The target is a baseplate J/gp47 family protein from Enterobacteriaceae, possibly just one domain of it: SREPMIDYLGELVGVYRLAAQPATTTLQFSVDEALTIDVLIPAGTRVSASDSVIFATDTDVVLKAGLLLVNVTSTCTEPGTAGNGWQPAQVSQLLDEIDNVNLLVSNLMASSGGSEQE

The starting binder is a nanobody, numbered here straight along the chain: EVQLVESGGGLVRAGGSLRLSCAASLRSSSIMMEGAGWFRQDPGKEREFVAAIRTINLYRSYPDSVKGRFTISKDNARNAVYLQMNNLKPEDTAVYYCAVQVLPEGGVEIEEYWGQGTQVTVSS

Every structure and every binding effect described below came out of a prediction model, and none of it was measured in a lab.

Trial 1 combined two CDR2 substitutions in the starting design, A52Y and I53M. Ala52 sat close to the target's Ala34 and Gly66 with only light contact, and Ile53 grazed the target's Leu68. The binder with A52Y and I53M was predicted to be a far weaker hit than the incumbent, so the starting design stayed in place. The model did not settle on a reliable placement, so there are no new contacts to read. My inference is that the much larger tyrosine crowded a close-fitting spot, but the pair was never separated.

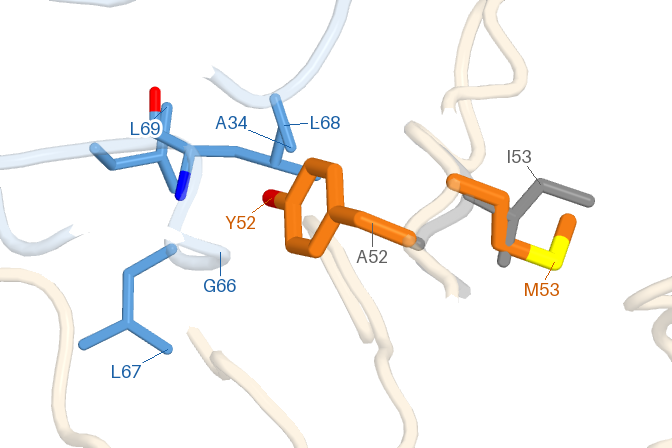
A52Y and I53M, with the variant laid onto the earlier design's pose: old side chains gray, new ones orange, and target residues Ala34, Gly66, Leu67, Leu68 and Leu69 blue. Only one of the repeated predictions is pictured each time, with dashes for its possible hydrogen bonds; a bond that most other predictions lack is treated as absent in the text.

Trial 2 made one substitution in CDR3, E112V. Glu112 lay near the target's Leu67 but made little of it. Binding was evaluated computationally for E112V, which was predicted to help, and the variant became the new incumbent. Val112 now rested firmly against Leu67. That makes chemical sense: a greasy side chain probably suits a leucine better than a charged one does.

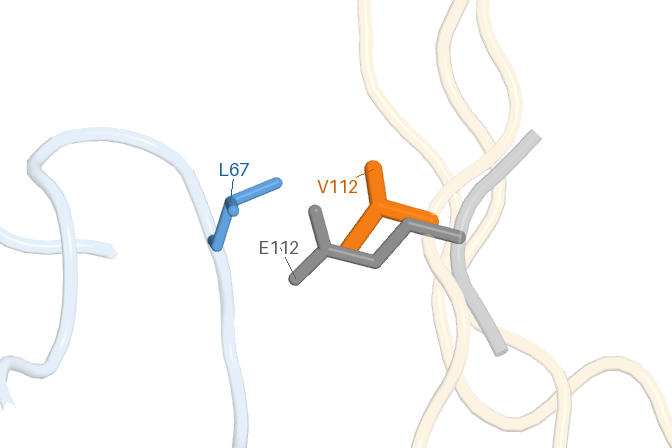
E112V beside the target's Leu67.

Trial 3 was S61F, in CDR2. Ser61 touched the target's Glu33, and its side chain hydrogen-bonded to the backbone of Ala34. Modeling suggested that, upon S61F, the binder lost a great deal of affinity for the target, so the incumbent was kept. No dependable pose came back. Phenylalanine is far bulkier than serine and cannot make a side-chain hydrogen bond, which probably explains the drop.

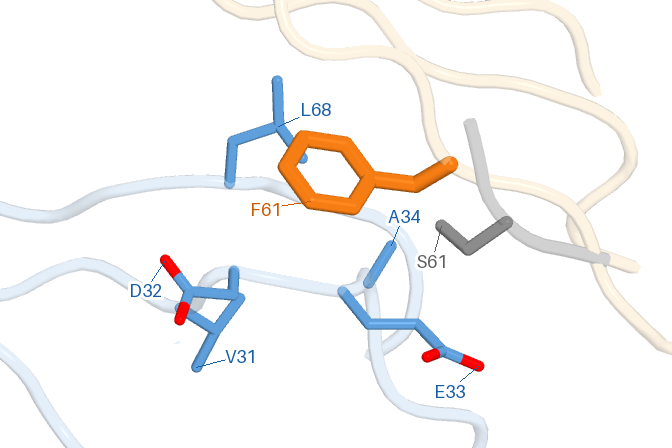
S61F, with target residues Val31, Asp32, Glu33, Ala34 and Leu68.

Trial 4 went back to the same serine with S61N, again replacing the residue that held the backbone of Ala34 and touched Glu33. The S61N substitution was predicted to compromise affinity severely, and the incumbent did not change. Again the model gave no trustworthy placement. Asparagine is polar and can hydrogen-bond, so polarity alone evidently wasn't enough. Its extra size is a plausible culprit.

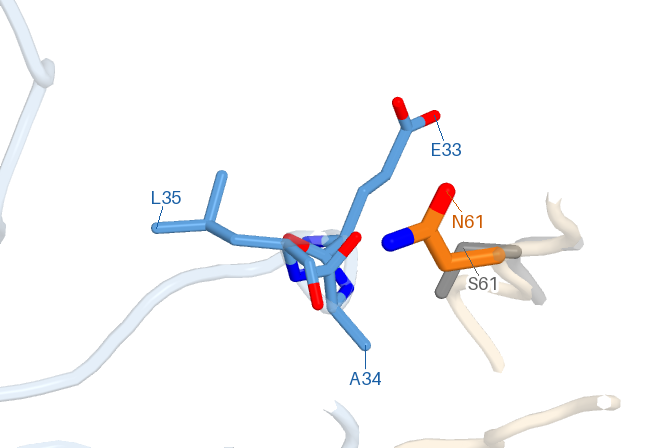
S61N, with the variant laid onto the earlier design's pose, near target residues Glu33, Ala34 and Leu35.

Trial 5 paired A36M in CDR1 with N57Y in CDR2. Ala36 only brushed the target's Leu68, while Asn57 hydrogen-bonded to the target's Asp32. The binder with A36M and N57Y was predicted to be a much weaker hit than the incumbent, which therefore stood. With no reliable pose, the new contacts are unknown. Both replacements are considerably larger than what they replaced, so crowding is a fair guess, though the trial can't say at which position.

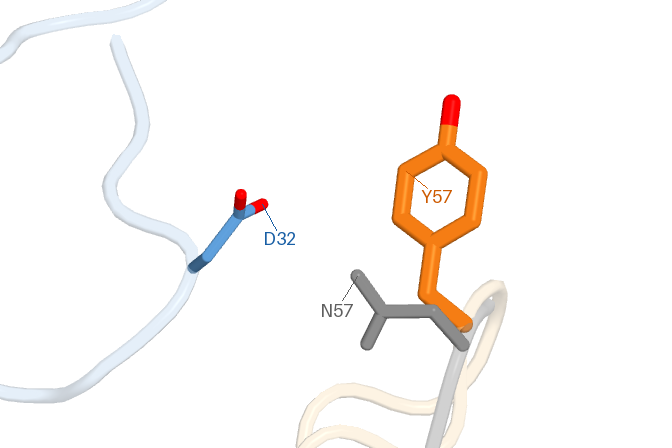
N57Y near the target's Asp32.

Trial 6 joined Y59R in CDR2 with E109D in CDR3. Tyr59 lay against the target's Asp32, and Glu109 had slight contact with the target's Asn71. Binding was evaluated computationally for Y59R with E109D, a pair predicted to help, and both substitutions were carried forward. Arg59 now covered Asp32 and Glu33 and formed salt bridges with both. Asp109 still had only slight contact with Asn71, and Ile110 gave up its contact with Leu69. Positive charge facing two acids is the likeliest reason for the gain, although E109D came along with it.

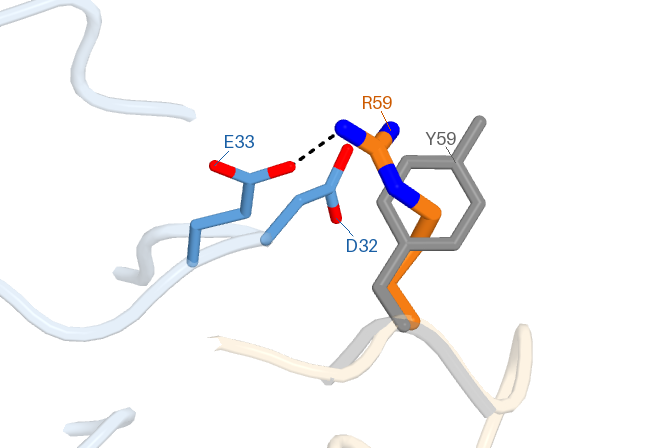
Y59R near the target's Asp32 and Glu33.

Trial 7 tested R59P, replacing the arginine that had just formed those salt bridges to Asp32 and Glu33. Modeling suggested that, upon R59P, the binder lost most of its affinity for the target, and the incumbent stayed. No confident arrangement was found. Proline carries no charge to pair with the acids, and it also restricts the backbone. Either could be responsible.

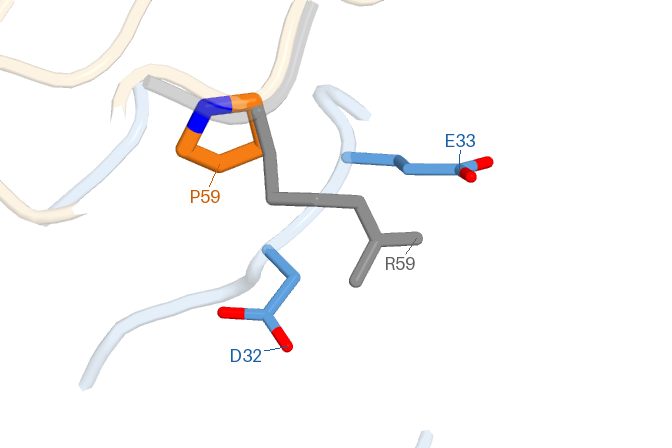
R59P near the target's Asp32 and Glu33.

Trial 8 brought three substitutions together: G35A in CDR1, plus V108L and V112D in CDR3. Gly35 lightly touched the target's Leu68 and Leu69. Val108 sat against Thr26 and Met109, with its backbone hydrogen-bonded to Asn71, and Val112 covered Leu67. The combination of G35A, V108L and V112D was predicted to compromise affinity, though not as drastically as the collapses above, and the incumbent was retained. Ala35 gained contact with Leu68, Leu108 kept all of valine's contacts, and Arg54 and Ile110 picked up Leu68 and Leu69. Asp112, however, barely reached Leu67. An acid facing a leucine is the obvious suspect, but this trial alone doesn't prove it.

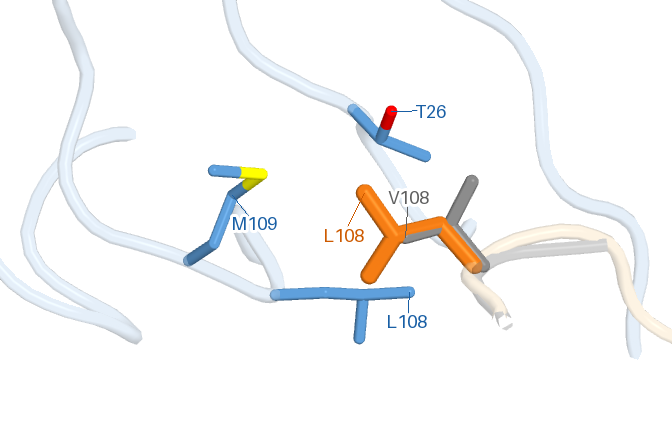
V108L near target residues Thr26, Leu108 and Met109.

Trial 9 combined R59F and R60I in CDR2 with D109E in CDR3. Arg59 held its salt bridges to Asp32 and Glu33, Arg60 lightly touched Glu33, and Asp109 was close to Asn71. The binder with R59F, R60I and D109E was predicted to be a far weaker hit than the incumbent, so nothing was adopted. No usable pose emerged. The set stripped two positive charges from beside an acidic patch, which probably hurt, though the individual shares are unknown.

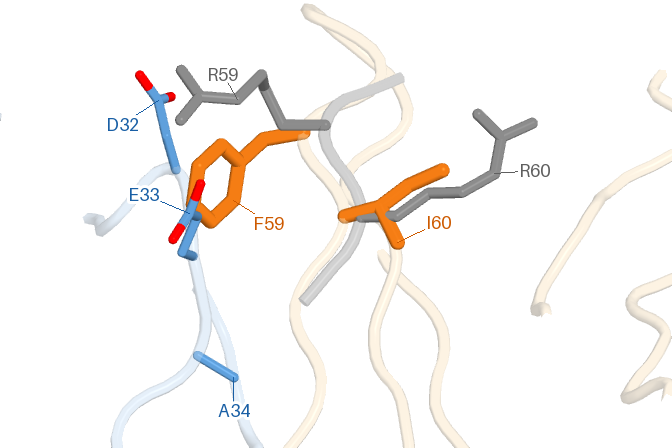
R59F and R60I, with the variant laid onto the earlier design's pose, near target residues Asp32, Glu33 and Ala34.

Trial 10 took V108L on its own. Val108 contacted the target's Thr26 and Met109 and hydrogen-bonded to Asn71 through its backbone. Binding was evaluated computationally for V108L, which was predicted neither to help nor to hurt, so the incumbent kept its valine. Leu108 made the same contacts. One greasy residue for another looks like an even trade here, which also makes V108L an unlikely cause of the loss in trial 8.

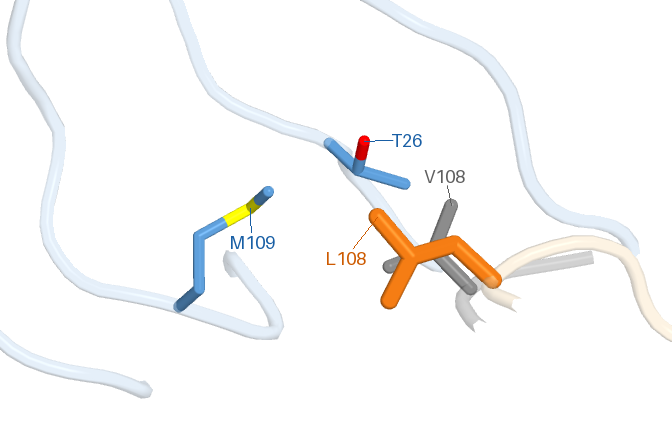
V108L near the target's Thr26 and Met109.

Trial 11 paired S61R in CDR2 with I110T in CDR3. Ser61 had its usual contact with Glu33 and hydrogen bond to the backbone of Ala34, while Ile110 lay against the target's Val70 and Asn71. Modeling suggested that, upon S61R and I110T, the binder lost affinity for the target by a wide margin, and the incumbent held. The placement was unreliable. Arginine's charge should suit nearby Glu33, so its size may have been the problem, but I110T also removed greasy surface and can't be cleared.

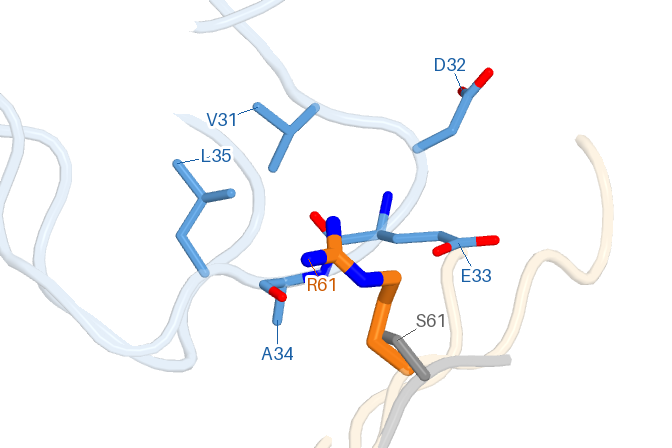
S61R, with the variant laid onto the earlier design's pose, near target residues Val31, Asp32, Glu33, Ala34 and Leu35.

Trial 12 made two CDR2 substitutions, R54G and S61D. Arg54 hydrogen-bonded to the target's Ser30 and formed a salt bridge with Asp32, and Ser61 held the backbone of Ala34. The combination of R54G and S61D was predicted to compromise affinity badly, leaving the incumbent as it was. No firm pose was returned. Together the changes removed a positive charge and added a negative one beside Asp32 and Glu33, which is likely to be unfavorable.

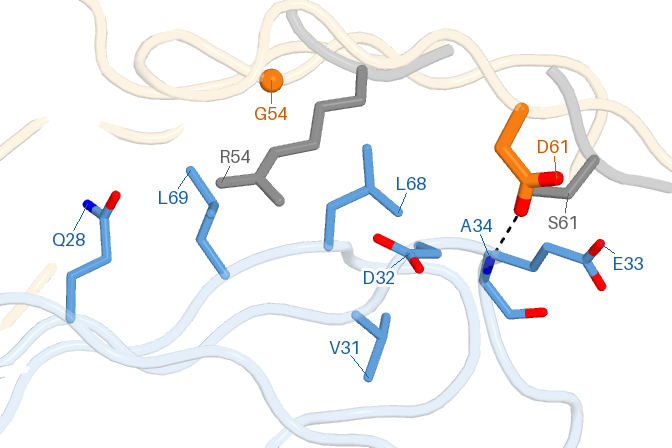
R54G and S61D, with target residues Gln28, Val31, Asp32, Glu33, Ala34, Leu68 and Leu69.

Trial 13 combined R59Y in CDR2 with V108Q in CDR3. Arg59 was salt-bridged to Asp32 and Glu33, and Val108 touched Thr26 and Met109. The binder with R59Y and V108Q was predicted to be a far weaker hit than the incumbent, which stayed. This time the contacts could be read: Tyr59 still lay against both acids but without salt bridges, and Gln108 kept valine's contacts, including the backbone hydrogen bond to Asn71. Losing the charge pairing probably mattered, yet tyrosine was the original residue at 59, so the contacts don't fully explain so large a drop.

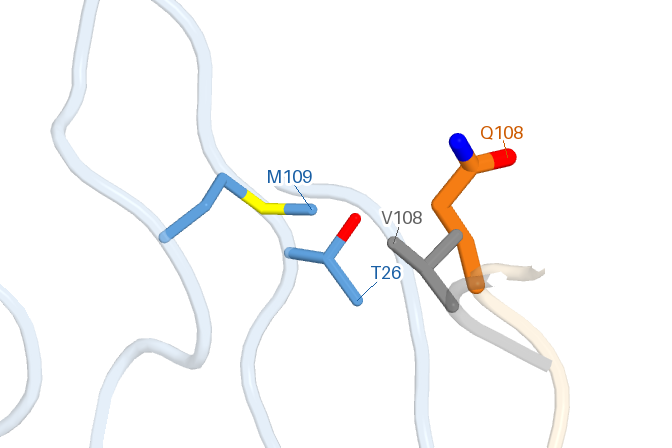
V108Q near the target's Thr26 and Met109.

Trial 14 put S61L in CDR2 together with I110T in CDR3. The residues being replaced were again the serine bound to Ala34's backbone and the isoleucine resting on Val70 and Asn71. Binding was evaluated computationally for S61L with I110T, a pair predicted to hurt binding heavily, and the incumbent went on unchanged. There was no credible pose to inspect. Leucine can't replace serine's side-chain hydrogen bond, which is a likely contributor, while the share due to I110T stays open.

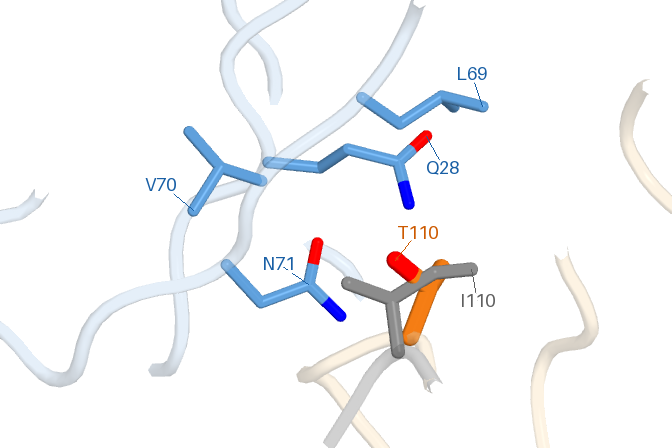
I110T, with the variant laid onto the earlier design's pose, near target residues Gln28, Leu69, Val70 and Asn71.

Trial 15 combined G35A in CDR1 with I110L and E111N in CDR3. Gly35 grazed Leu68 and Leu69, Ile110 lay against Val70 and Asn71, and Glu111 had no steady contact with the target. Modeling suggested that, upon G35A, I110L and E111N, the binder gained affinity for the target, and all three entered the incumbent. Ala35 now pressed on Leu68, and Leu110 reached Leu69 as well as Val70 and Asn71. Arg54 also gained Leu68, and Val108 gained Leu108. Asn111 still touched nothing steadily. The extra greasy contact is the probable source of the gain, but the three were not tested apart.

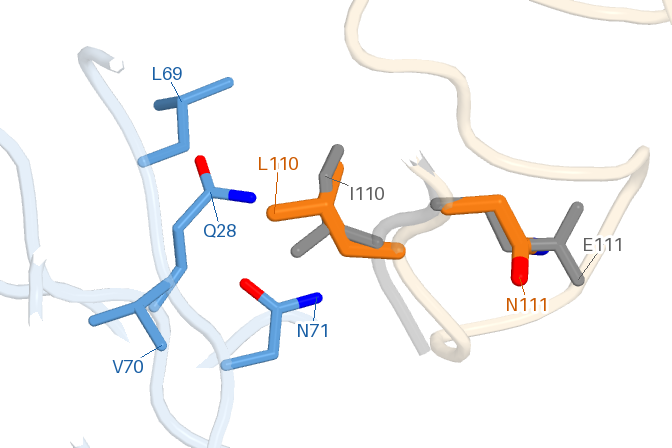
I110L and E111N, with target residues Gln28, Leu69, Val70 and Asn71.

Trial 16 was G106R, in CDR3, at a glycine with no steady target contact. The G106R substitution was predicted to compromise affinity severely, so it was not adopted. Arg106 made no steady contact either. The changes appeared elsewhere: Arg54 lost its hydrogen bond to Ser30 and its salt bridge with Asp32, touching Leu69 instead, and Asn57 lost its hydrogen bond to Asp32. A large charged residue in place of glycine may have disturbed how the binder sat.

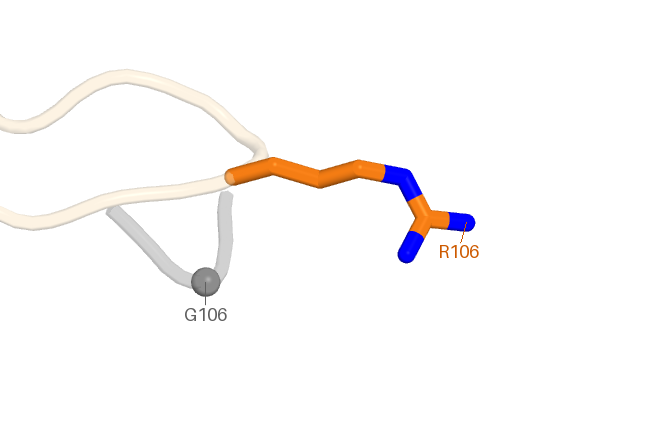
G106R, with the old binder laid onto the new pose; no target residue is close enough to be drawn.

The overall best was therefore the design from trial 15, predicted to be far better than the start. It carries G35A, Y59R, E109D, I110L, E111N and E112V: EVQLVESGGGLVRAGGSLRLSCAASLRSSSIMMEAAGWFRQDPGKEREFVAAIRTINLRRSYPDSVKGRFTISKDNARNAVYLQMNNLKPEDTAVYYCAVQVLPEGGVDLNVYWGQGTQVTVSS

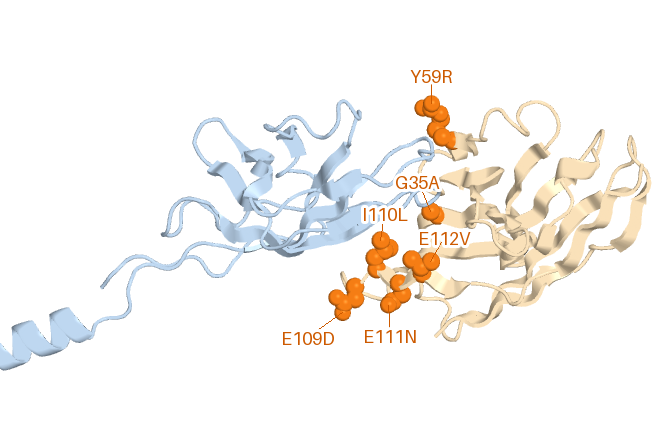
The whole final complex, target pale blue and binder pale orange, with the side chains that differ from the start shown as orange spheres.

So what does this target seem to want? The predictions favor positive charge in CDR2 facing Asp32 and Glu33. Arg59 was the best residue tried at its position, and Arg54 bonds to Ser30 and Asp32, though its only replacement came alongside S61D. Asn57 adds a hydrogen bond to Asp32, and its one substitution was also part of a pair.

Position 61 is best left as serine. Phe and Asn each failed alone, and Arg, Asp and Leu failed in company. All are larger than serine, so small and hydrogen-bonding is the safest reading.

Against the target's leucine-rich stretch, residues 67 to 71, the predictions favor greasy side chains in CDR3: valine at 112, not an acid, and leucine at 110, with threonine there doubtful. Position 108 accepts valine or leucine equally, while glutamine remains under suspicion. In CDR1, alanine at 35 looks compatible with Leu68. Glu34, Phe39, Phe49 and Gln101 also contact the target but were never varied, so their importance is only presumed.

Finally, avoid adding bulk where the fit is close, as at Ala52 and perhaps Ala36, and leave Gly106 alone. It touches nothing, yet replacing it was predicted to cost the CDR2 contacts with Ser30 and Asp32.